A tryptophan near the N terminus marks this site on the acyl-CoA thioesterase FadM from Aquamicrobium. It lies on a strand, within a surface that also includes helices and loops. The binder is a nanobody, numbered sequentially rather than by an antibody scheme.

Target sequence: MTWEMQTALRFRDFDYLGHMTATSYLAFVEEARVAWLSQATNGEPPAYVVATQTLDFHREILPADGPIRIMIDAQLISPRKVSVSEKLVGVDGHLHASSSAILVGWDTAGRCPRPFTEAEKLLFCDVADGDRSVTEAGDDKGV

Starting nanobody: DVQLQASGGGSVQAGGSLRLSCVASQNISRFSIMGWYRQVPGSQRERVALIGDQGTSYAGSVEGRFTISRDNAKNSIYLQMNNLKPEDSAVYYCRAVGSDDYWGQGTQVTVSS

Here is the predicted structure of the unmutated complex.
């Protein structure tokens, strides 16, 4: 199941040339992840760390492309790890950027990995019954 | 201690539409995630549509046909079901998730071919 949300572009997302830099794209993606996961934490900041990150740029983002639709697919790959992919889609349906990552649930007090909660898992794709046989086939993300 | 009252089920022909409603006895702004599930006798309850503060999610089988919505002023969520198919026939349950987990009693949807 894909989660879909919207966010507005801000003046600070662009440099003086009117171009969104790679670091601005990453900040935008990370802010979207926080907003997405915060739906499961009753107002507390979500606790996770990023183990891997890939970011692909397809089309520059201009202020007129907003608000941006953010489409998030997340699949639990182990009790403590989730595979996420994000698509940033402009107002006219163009794909501007895509991202993928492995997120690890984090225990901030113990400073160690923790299992994701049942509330957090509601945000993830429910593929346990139908997709167990295909999880190994998804191994070639980079090539 | 929250009561969820689901309604709006019924019988329709394939291609028809229904709108389900779920009214909570308390302010729904306290729930981070609410949604609709369905169950066919002898099967597990499956996730149909979820709505949170920041977005929505749909099962692949209903995407583009069903729309979940939330009205905090009426303490309600809704499921607009368009282009209904016989495989959509089930008991539909609403759910509210916060510090505790609450379920409605369900409403029957029957789609005839």
């Amino acid at each position: 199941m894909t989660w879909e949300m919207q966010t507005a572009l801000r003046f600070r997302d662009f440099d003086y040339l009117g171009h969104m830099t790679a670091t601005s794209y990453l900040a935008f993606v990370e802010e979207a992840r926080v907003a997405w996961l915060s739906q499961a934490t009753n107002g507390e900041p979500p606790a996770y760390v990023v183990a891997t990150q890939t970011l692909d740029f397809h089309r520059e983002i201009l202020p007129a492309d907003g608000p941006i639709r953010i489409m998030i697919d997340a699949q639990l790959i182990s009790p403590r790890k989730v595979s996420v992919s994000e698509k940033l889609v402009g107002v006219d349906g163009h794909l501007h950027a895509s991202s993928s990552a492995i997120l690890v649930g984090w225990d901030t007090a113990g400073r160690c990995p923790r299992p994701f909660t049942e509330a957090e898992k509601l945000l993830f794709c429910d593929v346990a019954d139908g997709d167990r046989s295909v999880t190994e086939a998804g191994d070639d993300k980079g090539v | 201690d929250v009561q969820l009252q689901a309604s709006g089920g019924g019988s329709v022909q394939a291609g028809g539409s229904l709108r389900l409603s779920c009214v909570a006895s308390q302010n729904i702004s306290r729930f981070s995630i609410m949604g609709w599930y369905r169950q066919v006798p002898g099967s597990q309850r499956e996730r149909v549509a979820l709505i949170g503060d920041q977005g929505t999610s749909y099962a692949g089988s209903v995407e583009g046909r069903f729309t979940i919505s939330r009205d905090n002023a009426k303490n309600s969520i809704y499921l607009q079901m368009n282009n209904l198919k016989p495989e959509d026939s089930a008991v539909y349950y609403c759910r509210a998730v916060g510090s505790d987990d609450y379920w409605g009693q369900g409403t029957q949807v029957t789609v005839s071919s």

All structures here are computed rather than measured, and each change in binding reflects how a structure prediction model rates that variant's interface.

At the start, the nanobody's CDR2 runs along the target strand from Thr2 to Glu4, which holds that tryptophan, Trp3, and also reaches the target's helical Ala35 and Gln39. CDR1 meets target Gln39, Asn42, Leu122 and Leu123. Framework Arg47 contacts target Met1 and the backbone of Leu122 and Phe124, while Val97 of CDR3 rests on Leu122. Each trial modifies the working design, meaning the best one so far.

Trial 1 swaps Ser32 to Arg in CDR1 and Gln54 to Lys in CDR2, and the variant is predicted to bind far more weakly. Ser32 had hydrogen bonded to target Gln39 and Asn42, and Gln54 had lain against target Ala35 and Gln39. With two long cationic side chains there, the nanobody cannot be placed reliably, and neither swap can be singled out.

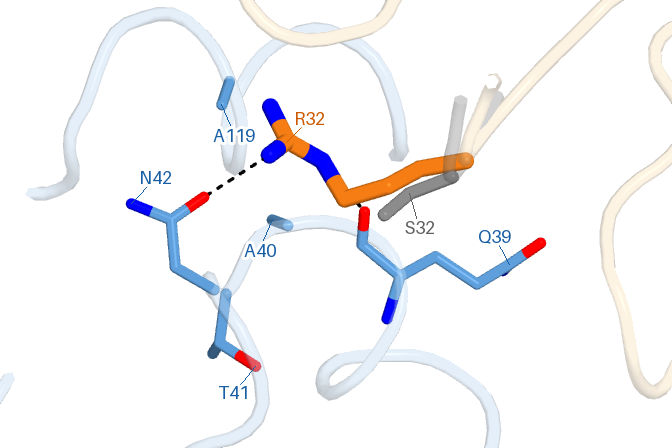
Ser32 to Arg near target Gln39, Thr41 and Asn42, with the old side chain gray, the new one orange and target residues blue. Dashes in these pictures mark polar contacts in a single prediction; the text follows the consensus of the predictions, so the two can differ.

Trial 2 swaps Thr56 to Phe and Ser57 to Gly in CDR2, and the modelled interaction gets stronger. Phe56 keeps the backbone hydrogen bond with target Glu4 and adds packing against it. Gly57 gives up serine's bond to target Thr2, but neighbouring Tyr58 now pairs with the Thr2 backbone. Together the swaps may let the two chains align more closely, and both enter the working design.

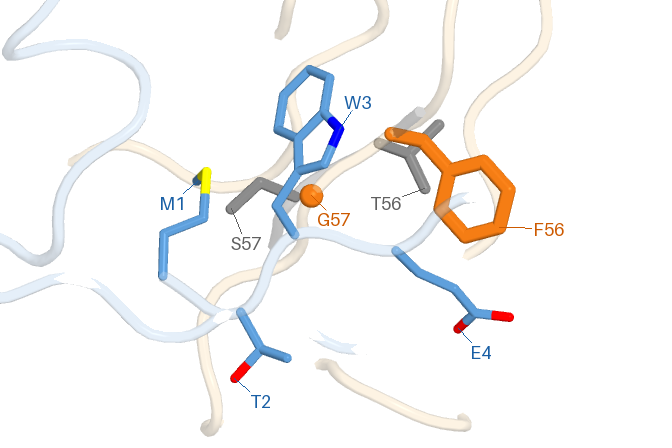
Thr56 to Phe and Ser57 to Gly beside target Met1 through Glu4.

In trial 3, Leu50 to Phe and Phe56 to Gly, both in CDR2, weaken predicted binding greatly. Leu50 had nestled among target Met1, Trp3 and Leu122, with Phe56 against target Glu4. No dependable pose emerges, so crowding at 50 and lost packing at 56 remain only possibilities.

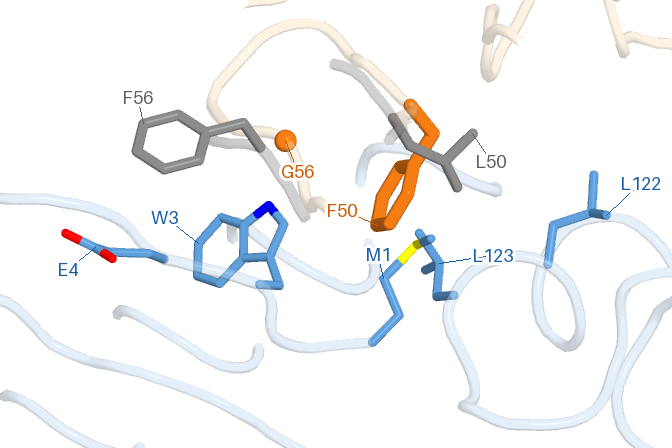
Leu50 to Phe and Phe56 to Gly with target Met1, Trp3, Glu4 and Leu122.

Trial 4 changes Gly55 to Met in CDR2, and the modelled interaction gets weaker. Glycine had only grazed the target, whereas methionine reaches its Trp3, Glu4, Met5, Ala35, Trp36 and Ile72. Losses elsewhere may outweigh that gain: the binder's Ser32 and Asp53 drop their hydrogen bonds to target Asn42 and Gln39, and Leu50 leaves target Leu122.

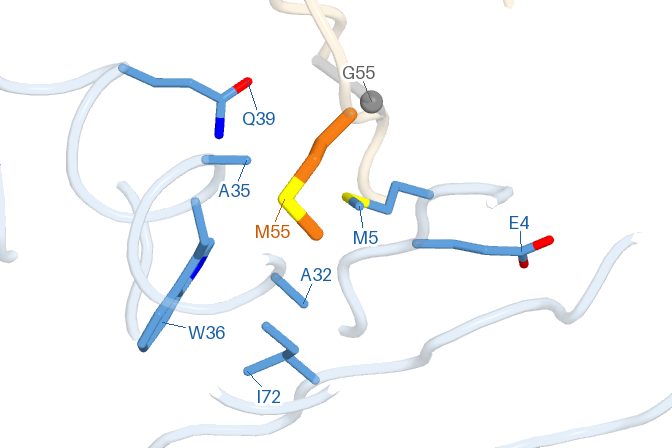
Gly55 to Met among target Met5, Ala35, Trp36 and Ile72.

With Tyr58 to Asp in CDR2, trial 5 is predicted to bind much more weakly. Tyrosine had paired with target Thr2 through its backbone, and the variant has no trustworthy pose to compare. A negative charge may be unwelcome along a strand carrying the target's Glu4, or aspartate may pair poorly as a strand residue.

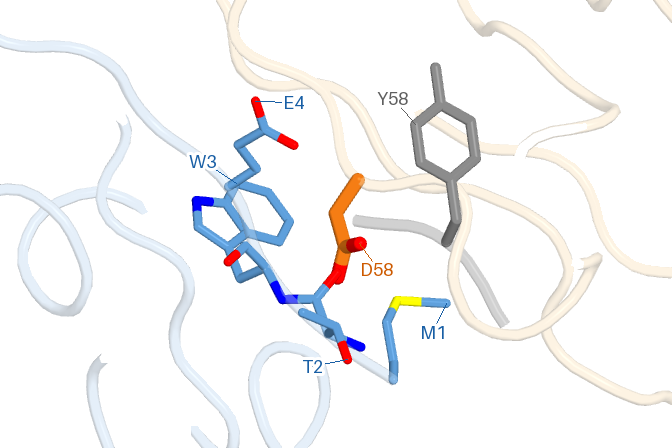
Tyr58 to Asp, laid onto the earlier pose, beside target Met1 through Glu4.

Trial 6 combines Ser32 to Ile with Gly55 to Ser, and predicted binding weakens. Ile32 trades a hydrogen bond to target Asn42 for nonpolar contact, while Ser55 touches target Met5 and bonds to Gln39. Meanwhile the binder's Arg47 loses a salt bridge with target Asp126 and Leu50 parts from target Leu122, which may cost more than the additions supply.

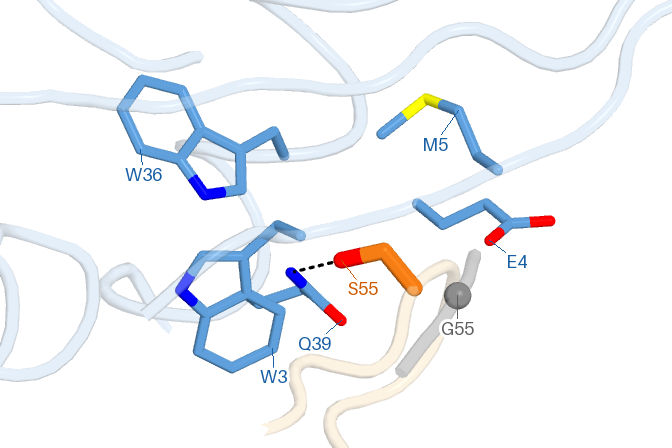
Gly55 to Ser with target Trp3, Met5 and Gln39.

Trial 7 swaps Tyr58 to Thr, and the nanobody is predicted to bind more tightly. The backbone bond with target Thr2 is present before and after, so the contacts do not explain the gain. Threonine, like tyrosine and unlike aspartate, is neutral and comfortable in strands, and its smaller size may help. Thr58 joins the working design.

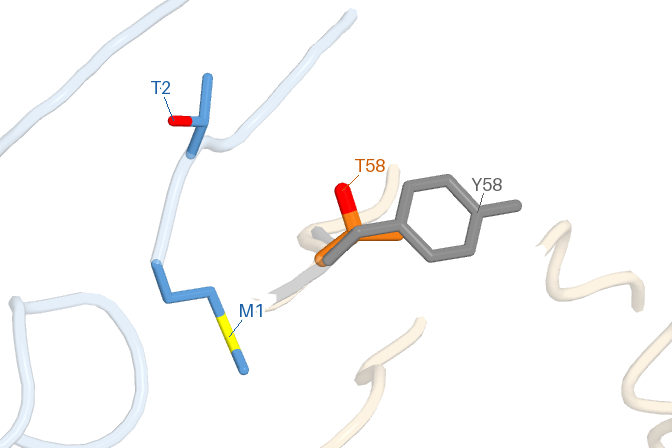
Tyr58 to Thr next to target Met1 and Thr2.

In trial 8, Gly55 to Gln makes the modelled interaction weaker. Glutamine leans on target Trp3 and Met5, but the pose shifts. The binder's Gly52 gains a backbone bond to target Gln39 while Asp53 and Gln54 lose theirs, and Gln54 also leaves target Ala35. A polar amide may be a poor match for this largely nonpolar recess.

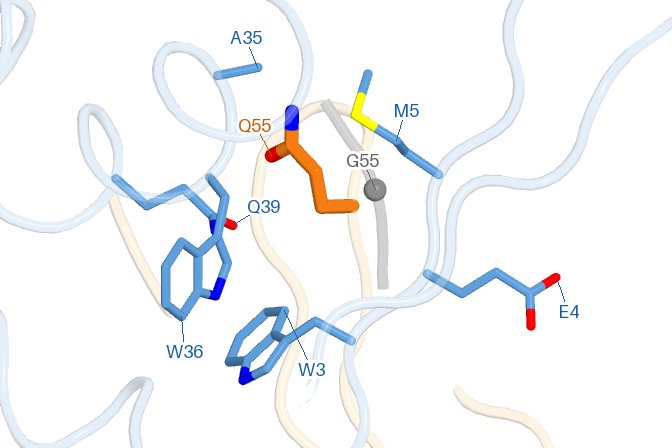
Gly55 to Gln among target Trp3, Met5, Trp36 and Gln39.

Trial 9 pairs Ser32 to Asp with Thr58 to Pro, and predicted binding falls sharply. The nanobody docks differently, with Asp32 bonding to target Asn42 and Pro58 merely brushing target Trp3. Proline has no backbone NH to donate, which could explain the lost pairing with target Thr2, although its effect is not isolated.

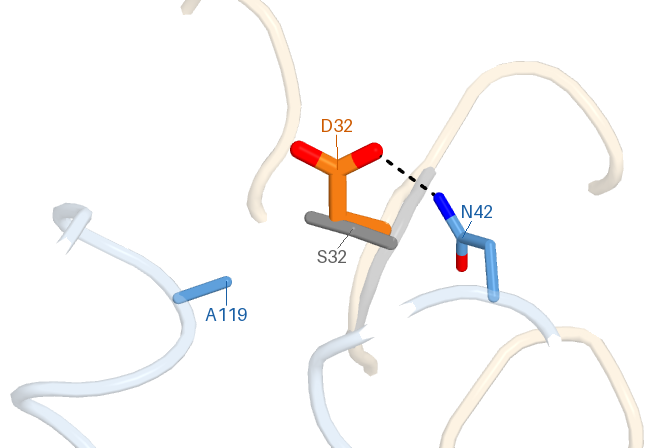
Ser32 to Asp near target Asn42 and Ala119, with the old binder laid onto the new pose.

Gly52 to Gln and Gln54 to Asp, both in CDR2, make up trial 10, and the modelled interaction gets far weaker. Gly52 had sat lightly by target Trp3 and Gln39, and Gln54 had engaged target Ala35 and Gln39. The new placement is too uncertain to tell whether bulk at 52 or charge at 54 is responsible.

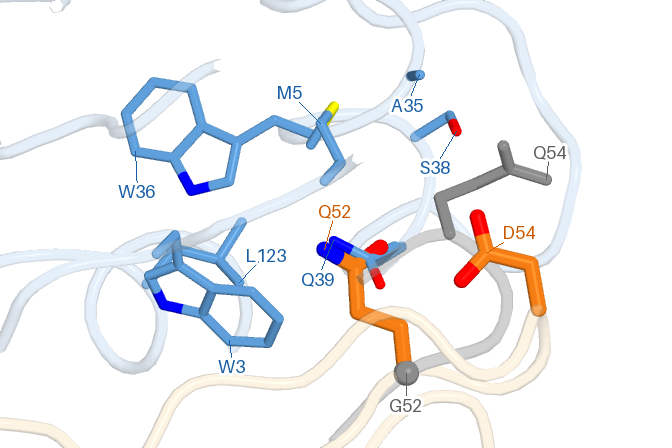
Gly52 to Gln and Gln54 to Asp, laid onto the earlier pose, near target Trp3, Ala35 and Gln39.

Trial 11 makes the Gly55 to Met swap on the current working design, and it is predicted to bind more tightly. Methionine again fills the space lined by target Trp3, Glu4, Met5, Ala35, Trp36 and Ile72, a plausible home for a flexible hydrophobic chain. Target Gln39 now bonds to the binder's backbone at Gly52 instead of Asp53 and Gln54. Met55 is carried forward.

The only sequence difference from trial 4 is Thr58 in place of Tyr, so the value of a swap can depend on its neighbours. The earlier losses at the binder's Ser32 and Leu50 do not recur, which may account for the reversal.

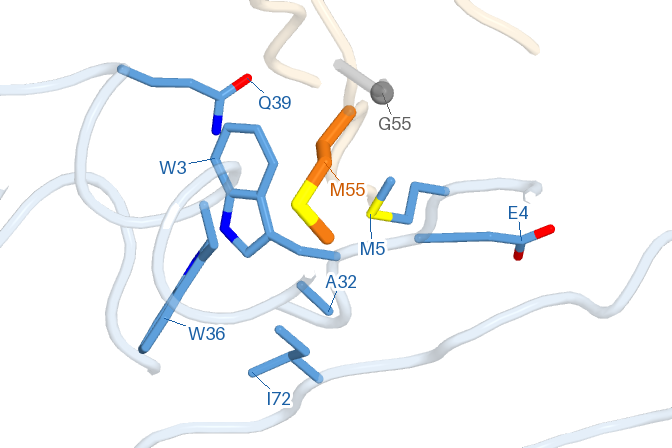
Gly55 to Met among target Trp3, Met5, Trp36 and Ile72.

Trial 12 swaps Ser32 to Asn and Gly52 to Ser, and the modelled interaction strengthens. Asn32 keeps the bond to the target's Gln39 backbone and exchanges Asn42 for the backbone of Thr41. Ser52 both bonds to and rests against target Gln39, and Met55 gains contact with that residue while leaving target Ile72. The pair seems to enclose Gln39 more fully, and both swaps stay in the working design.

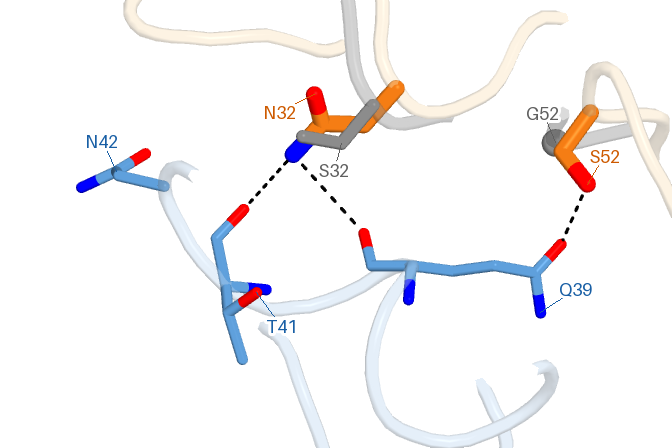
Ser32 to Asn and Gly52 to Ser around target Gln39, Thr41 and Asn42.

In trial 13, Asn32 to Phe gives weaker predicted binding. The ring lies against target Gln39 and Ala40 but cannot replace asparagine's two hydrogen bonds. This lone swap suggests that the exposed target backbone here is better served by a polar partner.

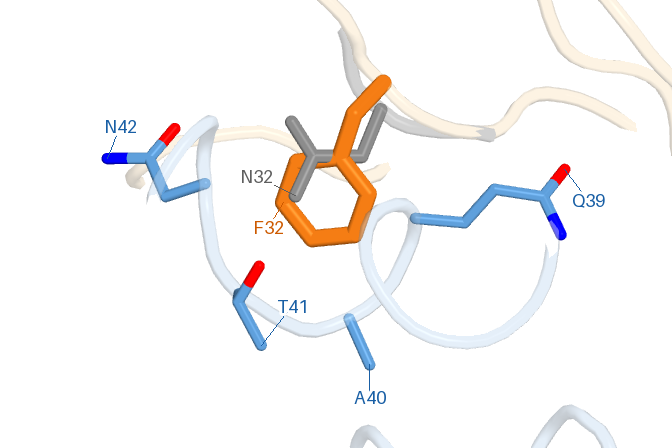
Asn32 to Phe beside target Gln39 through Asn42.

Trial 14 changes Ile33 to Pro in CDR1, and the modelled interaction becomes much weaker. Isoleucine had pressed against target Gln39, which proline hardly reaches. The binder's Gln54 regains target Ala35, but Asn32 loses both hydrogen bonds and Met55 loses its Gln39 contact. Proline's constrained backbone probably distorts the loop.

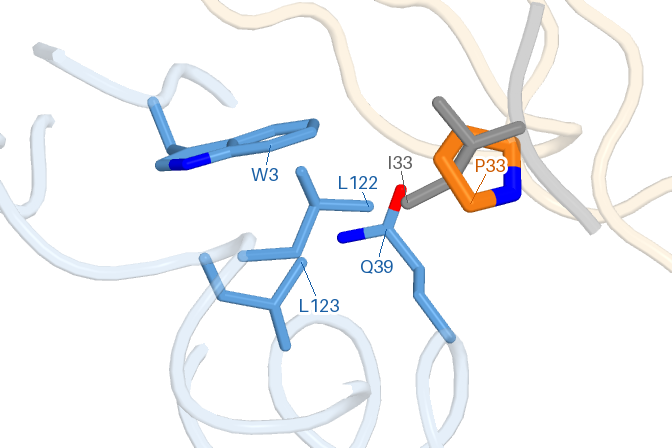
Ile33 to Pro with target Trp3, Gln39, Leu122 and Leu123.

After Ala59 to Trp in CDR2, the trial 15 variant is predicted to bind far more weakly. Alanine had scarcely met target Met1, whereas the indole lies on both Met1 and Trp3. The binder's Arg47 and Leu50 lose their own contacts with Met1, so the large ring appears to displace useful packing.

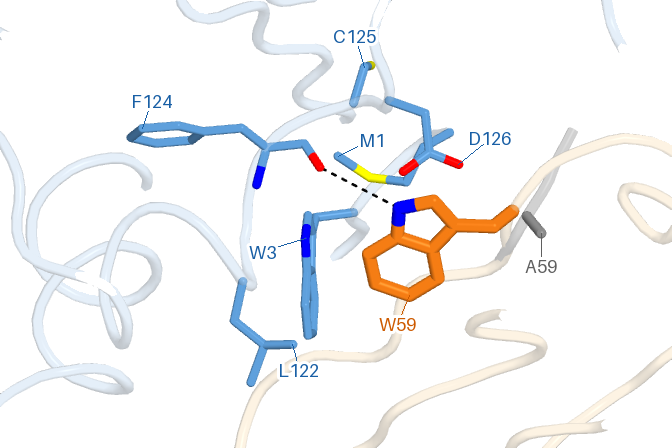
Ala59 to Trp near target Met1 and Trp3, with the old binder laid onto the new pose.

Trial 16 swaps Gln54 to Val and Gly57 to Val, and expected binding drops steeply. Position 54 stays at the fringe of the interface. Val57 adds contact with target Met1, Thr2 and Trp3, but Thr58 loses its backbone bond with Thr2 and Leu50 comes off Met1. A branched side chain at 57 may wedge the strands apart, though it is not tested alone.

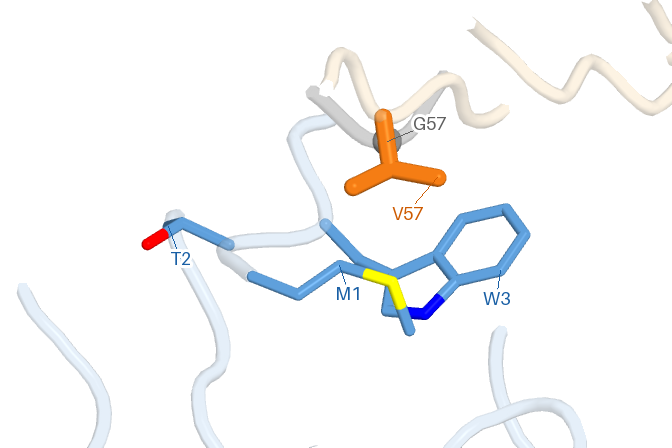
Gly57 to Val against target Met1, Thr2 and Trp3.

Trial 17 combines Phe56 to Asn with Gly57 to His, and the modelled interaction is far weaker. Phe56 had bonded to and covered target Glu4, with Gly57 skimming the residues before it. No credible pose results. Removing the ring, adding bulk at 57, or both could upset the strand pairing.

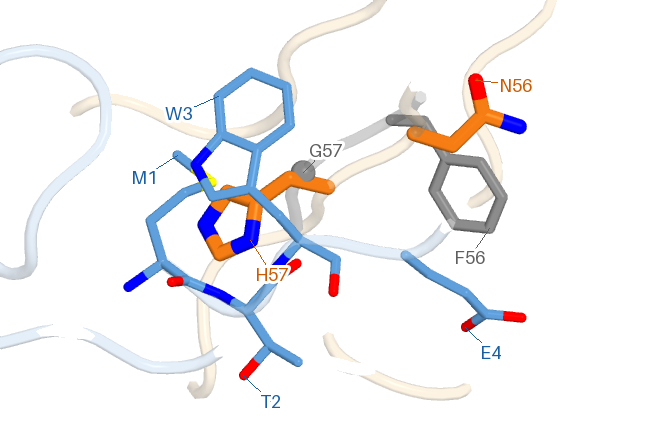
Phe56 to Asn and Gly57 to His, laid onto the earlier pose, beside target Met1 through Glu4.

The best design overall is the one from trial 12. It differs from the start by Asn32, Ser52, Met55, Phe56, Gly57 and Thr58, and is predicted to bind far more tightly, through a confidently modelled interface.

Final nanobody: DVQLQASGGGSVQAGGSLRLSCVASQNISRFNIMGWYRQVPGSQRERVALISDQMFGTAGSVEGRFTISRDNAKNSIYLQMNNLKPEDSAVYYCRAVGSDDYWGQGTQVTVSS

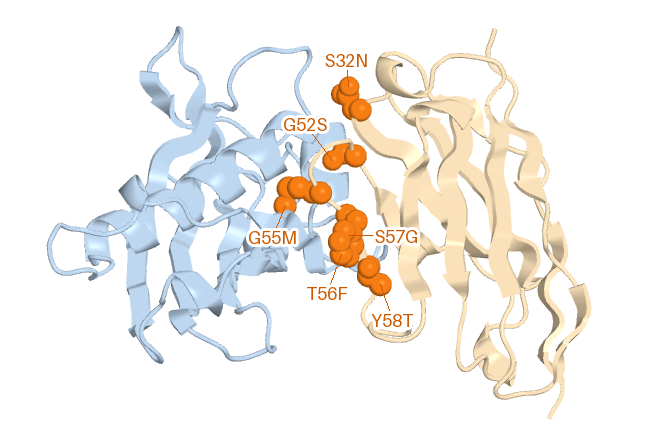
The final complex, with the target pale blue, the binder pale orange and side chains that differ from the start as orange spheres.

The predictions favor a binder that pairs its backbone with the target's Thr2 and Glu4, here using aromatic Phe56, tiny Gly57 and strand-friendly Thr58. With Thr58 in place, they favor a flexible hydrophobic methionine at 55, reaching among target Trp3, Met5 and Trp36. Around target Gln39 they prefer small hydrogen-bonding side chains at binder positions 32 and 52, supported by nonpolar Ile33. The binder's Leu50 and Arg47 cover target Met1 and Leu122, and the arginine adds a salt bridge to target Asp126.

The same predictions argue against phenylalanine at 32, proline at 33, glutamine at 55, aspartate at 58 and tryptophan at 59. Bulk at 57 and proline at 58 also look unfavorable, on evidence from paired swaps only. Above all, they favor new packing that leaves the strand pairing and the hold on the target's Met1 and Gln39 intact.